# Mutating a helical minibinder against GreA

The target was GreA, a bacterial transcription elongation factor, in this case from the Parcubacteria group. The site lay along its helices, where exposed aliphatic side chains mingle with polar and charged ones.

Target sequence: MVSQPGPQYLSKEKYQQLQEELNKLVTITIPLIAKRIDDAKQMGDLSENAEYQTAREEMAWAQSRIKEIGYILQQAQIIEDGGLTHDVVQIGSKIIVETNGKKKEYTIVGAQEADPLTGKISNESPLGVAFLGKKGGDRIHVQVPAGNLEYTIVGIE

Starting binder, a three-helix design of 66 residues: SDELLEEARALFQEIIKLISRVDDGDNAKEVIKVIKKFRDAMTKLAKEGNDDVTEAFSEIFRLLRQ

This is the structural model for those sequences.
Amino acid sequence: MVSQPGPQYLSKEKYQQLQEELNKLVTITIPLIAKRIDDAKQMGDLSENAEYQTAREEMAWAQSRIKEIGYILQQAQIIEDGGLTHDVVQIGSKIIVETNGKKKEYTIVGAQEADPLTGKISNESPLGVAFLGKKGGDRIHVQVPAGNLEYTIVGIE
Amino acid sequence: SDELLEEARALFQEIIKLISRVDDGDNAKEVIKVIKKFRDAMTKLAKEGNDDVTEAFSEIFRLLRQ
Repeated sequence: MVSQPGPQYLSKEKYQQLQEELNKLVTITIPLIAKRIDDAKQMGDLSENAEYQTAREEMAWAQSRIKEIGYILQQAQIIEDGGLTHDVVQIGSKIIVETNGKKKEYTIVGAQEADPLTGKISNESPLGVAFLGKKGGDRIHVQVPAGNLEYTIVGIE
Repeated sequence: SDELLEEARALFQEIIKLISRVDDGDNAKEVIKVIKKFRDAMTKLAKEGNDDVTEAFSEIFRLLRQ
């Protein structure tokens, strides 16, 4: 099952956070769930059966997350601040745009750090793809399911 | 040491195999045993030159990329 093809662009901080999450999953979370499974199997009533099923579902989630994190870390390419320019939009760039007479700030990030509420847009999103490679002053039209969006790049920080 | 890193990597791979097969209680006990061995190996690695188990994971993943 291929979840995410190609390189995974990450900040150094996000790389470390994923390593810490993986460590917790393997060394703390999995043993606790495994003990819950073992304890539930040894009891023998209806309550035990429900707890057993819940613990097995949590184990399945944990193994899926471990595999996902392992894949991301194996494919990781770390975004370094020292390689950014202010001439062209790159992964890691912070940009100021104008749309509908309003200015907005966006940061182009890898998919694992995307957060639309804080202006972090994925390099793989329609908007992120449209911004990459552009320069200050460029006008960009983006067709998304919600309609046609128009932006002008005011600056690259 | 290289030998501890290889041991930790092998144990990690075994953990991944075992957790994909967790069905009933006997497998759960084996998972706990292998994870304890992994934790012990990572603790030894941290004492040798790694101050953080998290940093040791970085080395394991670097080896797996090769």

All structures and binding effects described here were computed, and none was measured. Each trial mutated the best design so far and was judged against it.

## Trial 1: Arg39Tyr

Arg39, on binder helix 2, hydrogen-bonded to the backbone of target Thr27 and was changed to tyrosine. I'd call Arg39Tyr a heavy loser for predicted binding. The variant had no reliable docked position. A rigid phenol probably could not reach the backbone as the flexible arginine had.

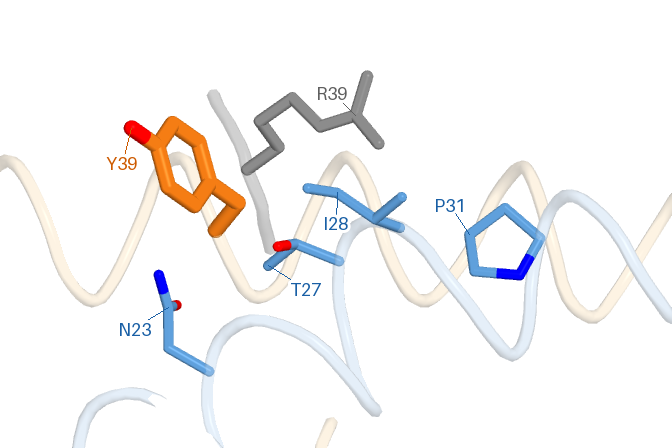
Arg39Tyr near target Asn23, Thr27 and Pro31, with the old side chain gray, the new one orange and target residues blue. The close-ups each come from a single predicted structure, whose polar contacts are dashed; the description keeps to bonds found in a majority of the models.

## Trial 2: Arg39Ala

Arg39Ala cut the same side chain back to a methyl group. On a quick pass, it seemed to hurt predicted binding badly, and the binder's placement became uncertain. Since a small residue failed as a bulky one had, the likely problem was the loss of arginine's bond to target Thr27.

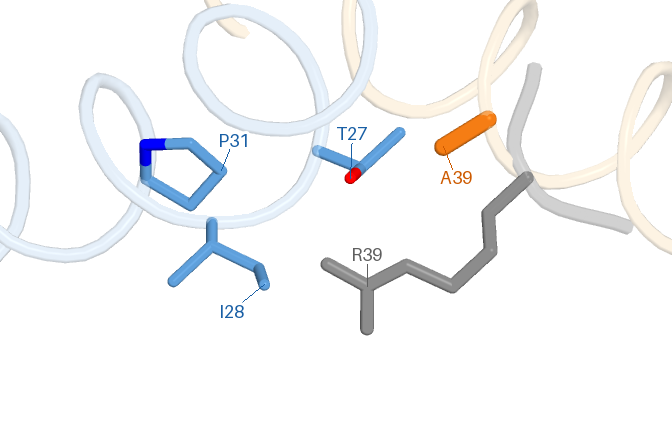
Arg39Ala beside target Thr27, Ile28 and Pro31.

## Trial 3: Asp23Phe

Asp23, in a binder loop, made a salt bridge with target Arg56 and a backbone hydrogen bond to target Tyr52. After Asp23Phe, the modelled interface was plausibly far less stable, with no convincing arrangement of the two chains. Phenylalanine presumably left that arginine without its counter-charge.

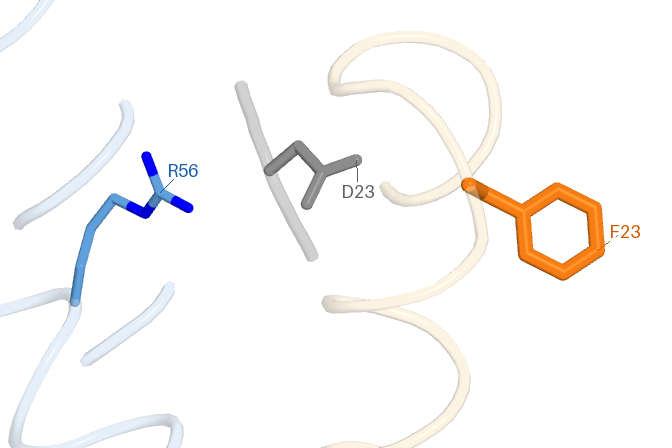
Asp23Phe superposed near target Arg56.

## Trial 4: Thr54Gln

Thr54, on binder helix 3, rested against target Gln19 and Glu20. Once Thr54Gln was introduced, the predicted interaction strengthened, and the mutation was carried forward.

Gln54 still touched Glu20 and now hydrogen-bonded to target Asn23. Elsewhere, binder Phe12 settled against target Val26, and binder Arg39 against target Thr27. The longer amide probably suited this polar patch by reaching partners that threonine could not.

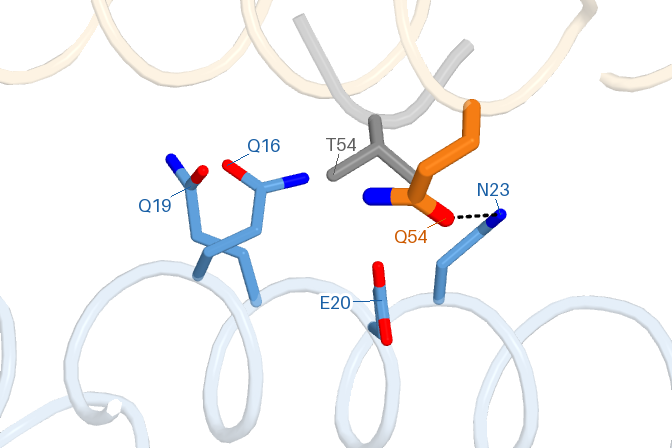
Thr54Gln among target Gln16, Gln19, Glu20 and Asn23.

## Trial 5: Ile19Ala and Phe61Thr

Ile19, on binder helix 1, lay against target Ile30 and Gln63, with a backbone hydrogen bond to the latter. Phe61, on helix 3, covered target Leu22 and Leu73. I'd call Ile19Ala with Phe61Thr a major loser for computed binding. No dependable complex emerged. Both mutations removed hydrophobic surface, a plausible cause, but their effects could not be separated.

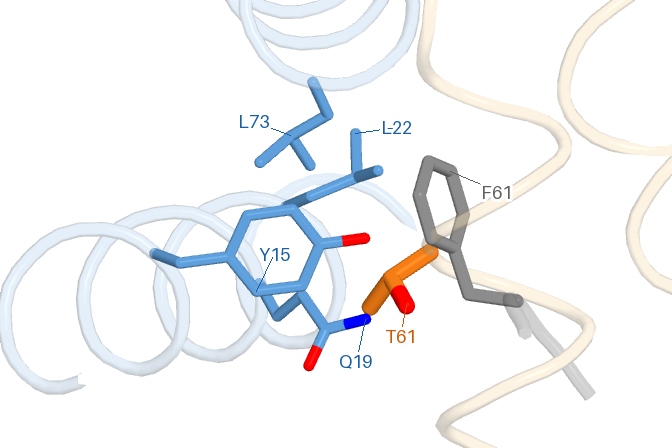
Phe61Thr superposed near target Tyr15, Gln19, Leu22 and Leu73.

## Trial 6: Ser20Asn

Ser20, on binder helix 1, had no persistent contact with the target. At first look, Ser20Asn seemed to hurt predicted binding severely, leaving the docking unresolved. The contacts did not explain this.

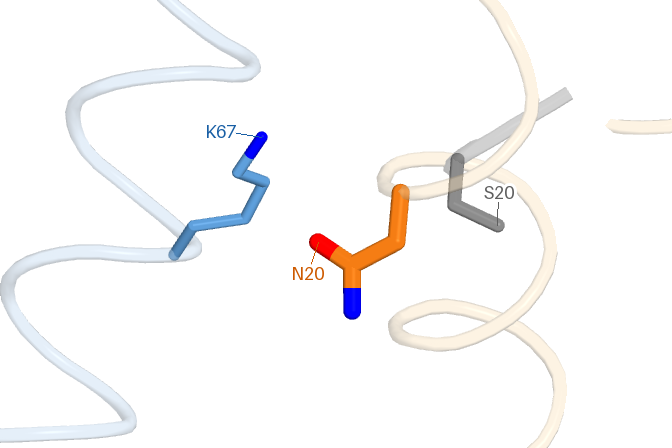
Ser20Asn near target Lys67.

## Trial 7: Phe61Leu

Phe61Leu put a smaller hydrophobe in place of the binder ring that covered target Leu22 and Leu73. The interface afterwards was predicted to be much less stable, and the binder found no well-defined seat. Hydrophobicity alone was evidently insufficient, perhaps because leucine's shape fitted this surface poorly.

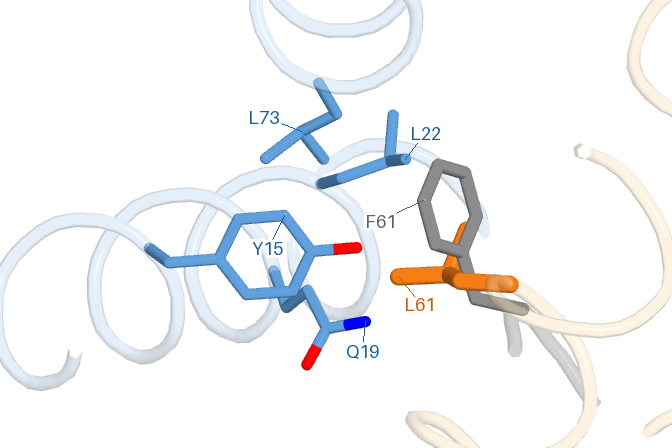
Phe61Leu superposed near target Tyr15, Gln19, Leu22 and Leu73.

## Trial 8: Phe57Gln and Arg65Lys

On binder helix 3, Phe57 leaned on target Leu22 and Asn23, while Arg65 hydrogen-bonded to the backbone of target Ala76. Once Phe57Gln and Arg65Lys were introduced, the computed interaction weakened sharply, and no binding mode could be trusted. Losing the ring's packing, the guanidinium's bond, or both could have been responsible.

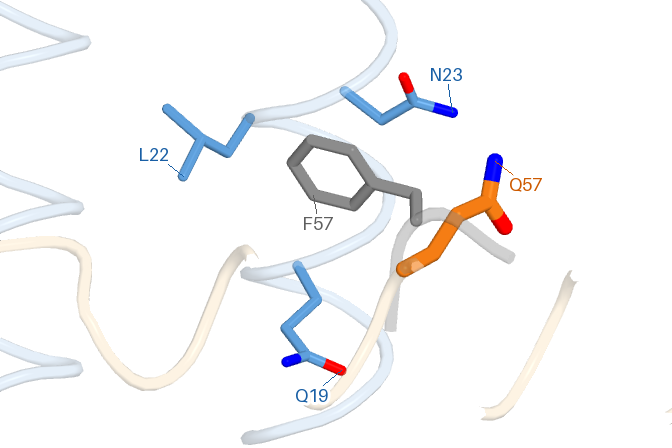
Phe57Gln superposed near target Gln19, Leu22 and Asn23.

## Trial 9: Arg39Thr

Arg39Thr placed a short polar residue where the binder's arginine now lay against target Thr27. I'd call it a loser for predicted binding, by a wide margin. The geometry of the complex was left in doubt. With tyrosine and alanine also failing, the position seemed to need arginine's reach, its charge, or both.

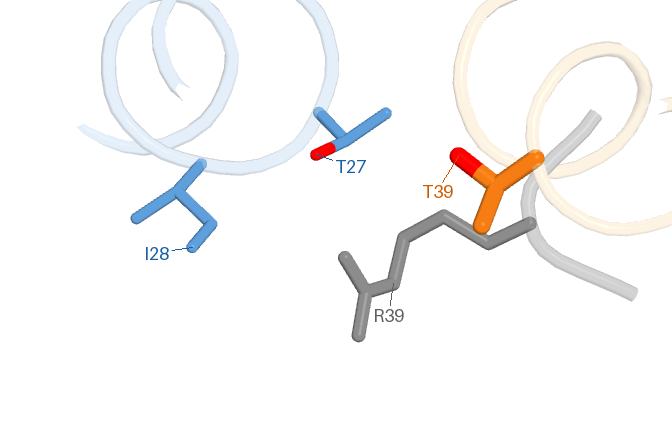
Arg39Thr beside target Thr27 and Ile28.

## Trial 10: Phe61Ile

Binder Phe61, still over target Leu22 and Leu73, was changed to isoleucine. On a quick pass, Phe61Ile seemed to help predicted binding, and it joined Thr54Gln in the best design so far.

Ile61 touched target Leu73 and Gln74 and no longer met Leu22. Binder Gln54 left target Glu20 and Asn23 to hydrogen-bond with target Gln19, which binder Phe57 also reached. Binder Ile32 gained target Pro31, while binder Ile15 lost target Val26.

These changes suggested that the binder had reseated a little. Because leucine, of equal size, had failed, isoleucine's branching near the backbone may have mattered. Threonine branches similarly, but it is polar and had been tried only alongside Ile19Ala.

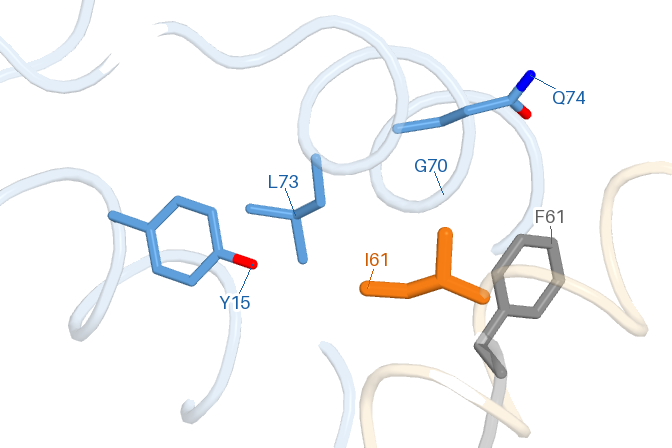
Phe61Ile near target Tyr15, Gly70, Leu73 and Gln74, with the old binder superposed on the new pose.

## Trial 11: Gln54Tyr

Binder Gln54 was hydrogen-bonded to target Gln19. After Gln54Tyr, the modelled interface was plausibly far less stable, with no consistent fit between the partners. Tyrosine can hydrogen-bond too, but its stiff ring probably put the hydroxyl out of position or crowded the patch.

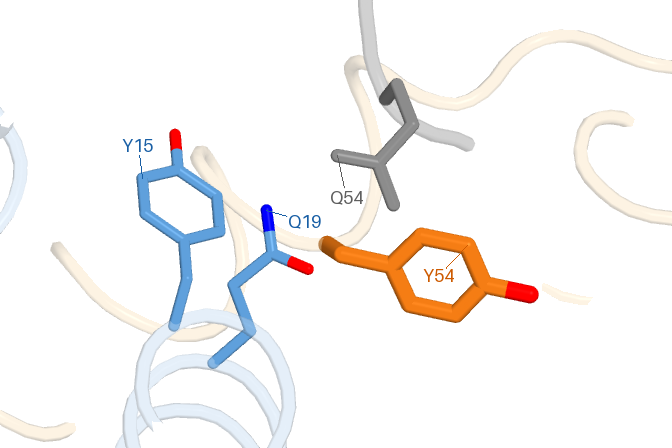
Gln54Tyr superposed near target Tyr15 and Gln19.

## Trial 12: Phe57Leu

Binder Phe57 lay across target Gln19 and Leu22. Once Phe57Leu was introduced, the predicted interaction weakened greatly, and the binder could not be placed with assurance. The broad aromatic face likely covered this partly polar surface better than leucine could. That would also fit the earlier result with Phe57Gln, although that mutation was never tested alone.

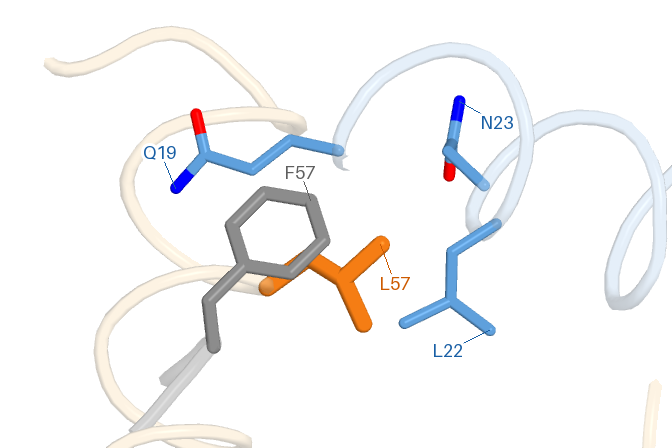
Phe57Leu beside target Gln19, Leu22 and Asn23.

## Trial 13: Ala28Pro and Lys29Arg

Near the start of binder helix 2, Ala28 touched target Ala34 and Asp38, and Lys29 also touched Asp38. I'd call Ala28Pro with Lys29Arg a winner for predicted binding, and both were kept.

Pro28 retained alanine's contacts and added target Ile37, while Arg29 formed a salt bridge with Asp38. Binder Asp26 gained a hydrogen bond to target Tyr52, binder Ile19 reached target Met59, and binder Val31 met target Ala34. Binder Phe57 lost target Leu22.

Proline is often tolerated in a helix's first turn, where its ring can add nonpolar surface, and guanidinium pairs well with a carboxylate. Either could explain the gain, since neither mutation was tried alone.

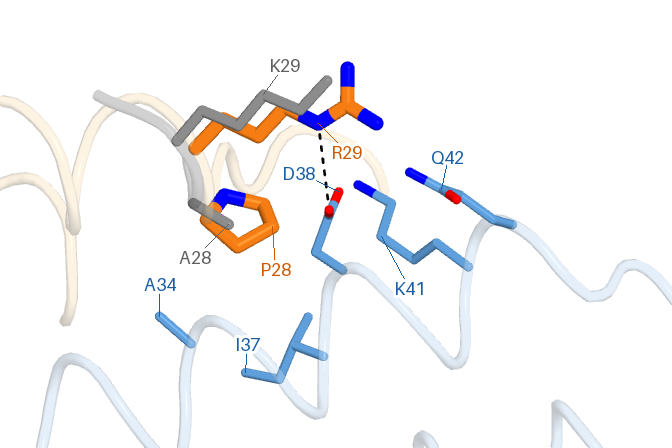
Ala28Pro and Lys29Arg near target Ala34, Ile37, Asp38, Lys41 and Gln42.

## Trial 14: Glu3Ala

Glu3, early in binder helix 1, made no lasting contact with the target. At first look, Glu3Ala seemed about neutral for predicted binding, and it was not adopted. Ala3 likewise stayed clear of the target, which probably explained the indifference. Binder Ile35 lost its contact with target Thr27, at no apparent cost.

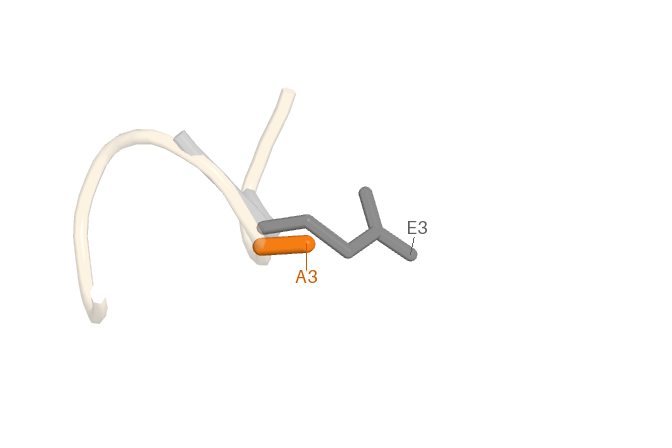
Glu3Ala, with no target residue close enough to be drawn.

## Trial 15: Ile19Arg

Binder Ile19 nestled among target Ile30, Met59 and Gln63. The interface after Ile19Arg was predicted to be far less stable, and no credible docking remained. A long, charged side chain was probably unsuited to this largely nonpolar niche.

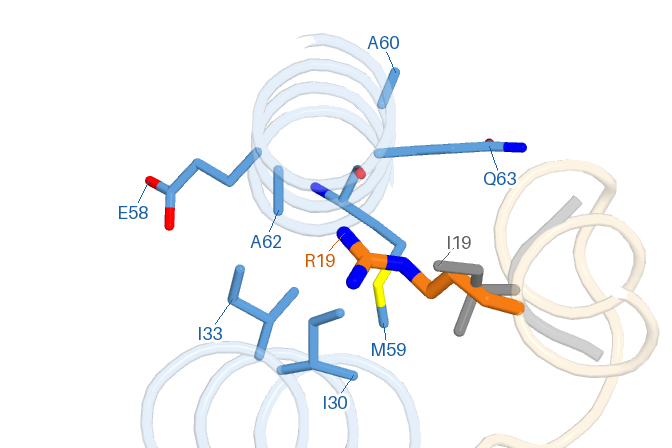
Ile19Arg superposed near target Ile30, Ile33, Met59 and Gln63.

## Trial 16: Phe12Leu and Ile35Tyr

Phe12, on binder helix 1, touched target Val26, and Ile35, on helix 2, sat against target Thr27, Ile30 and Pro31. Once Phe12Leu and Ile35Tyr were introduced, the computed interaction weakened drastically, leaving the binder's orientation unsettled. Tyrosine may have been too bulky or leucine too small, and the pairing left that open.

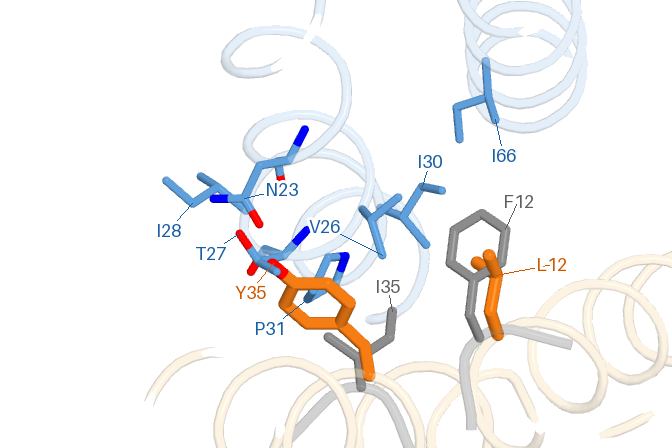
Ile35Tyr and Phe12Leu superposed near target Val26, Thr27, Ile30 and Pro31.

## The resulting design

The overall best design came from trial 13 and carried Ala28Pro, Lys29Arg, Thr54Gln and Phe61Ile. Its predicted binding was far better than the starting design's, and its interface was modelled with confidence.

Final sequence: SDELLEEARALFQEIIKLISRVDDGDNPREVIKVIKKFRDAMTKLAKEGNDDVQEAFSEIIRLLRQ

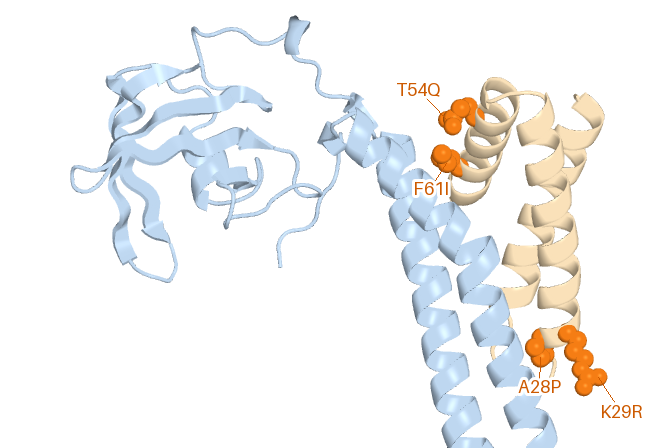
The whole final complex, with the target pale blue, the binder pale orange and side chains that differ from the start as orange spheres.

## What this target wants from a binder

The predictions favored a closely fitted hydrophobic center. Binder Ile19 met target Ile30 and Met59, binder Phe12 and Phe38 covered target Val26, and binder Ile32 and Ile35 followed the target helix from Thr27 to Lys35. On binder helix 3, the preference was for an aromatic ring at 57, over target Gln19 and Asn23, and isoleucine at 61, against target Leu73 and Gln74. Binder Leu64, never mutated, lay against target Leu22, Ile66 and Gly70.

Around that center, they favored long, flexible polar side chains on the binder: glutamine at 54 for target Gln19, and arginine at 39 for the backbone of target Thr27. Proline at 28 and arginine at 29 were favored as a pair, facing target Ile37 and Asp38. Acidic residues in the binder's loop also appeared useful, with Asp23 pairing with target Arg56 at the start and Asp26 engaging target Lys41, Tyr52 and Arg56 at the end.

The predictions argued against arginine at binder position 19, phenylalanine at 23, tyrosine at 54, leucine at 57 or 61, and every replacement tried for Arg39. They also disfavored asparagine at 20, so even a position without steady target contacts was not necessarily free to change.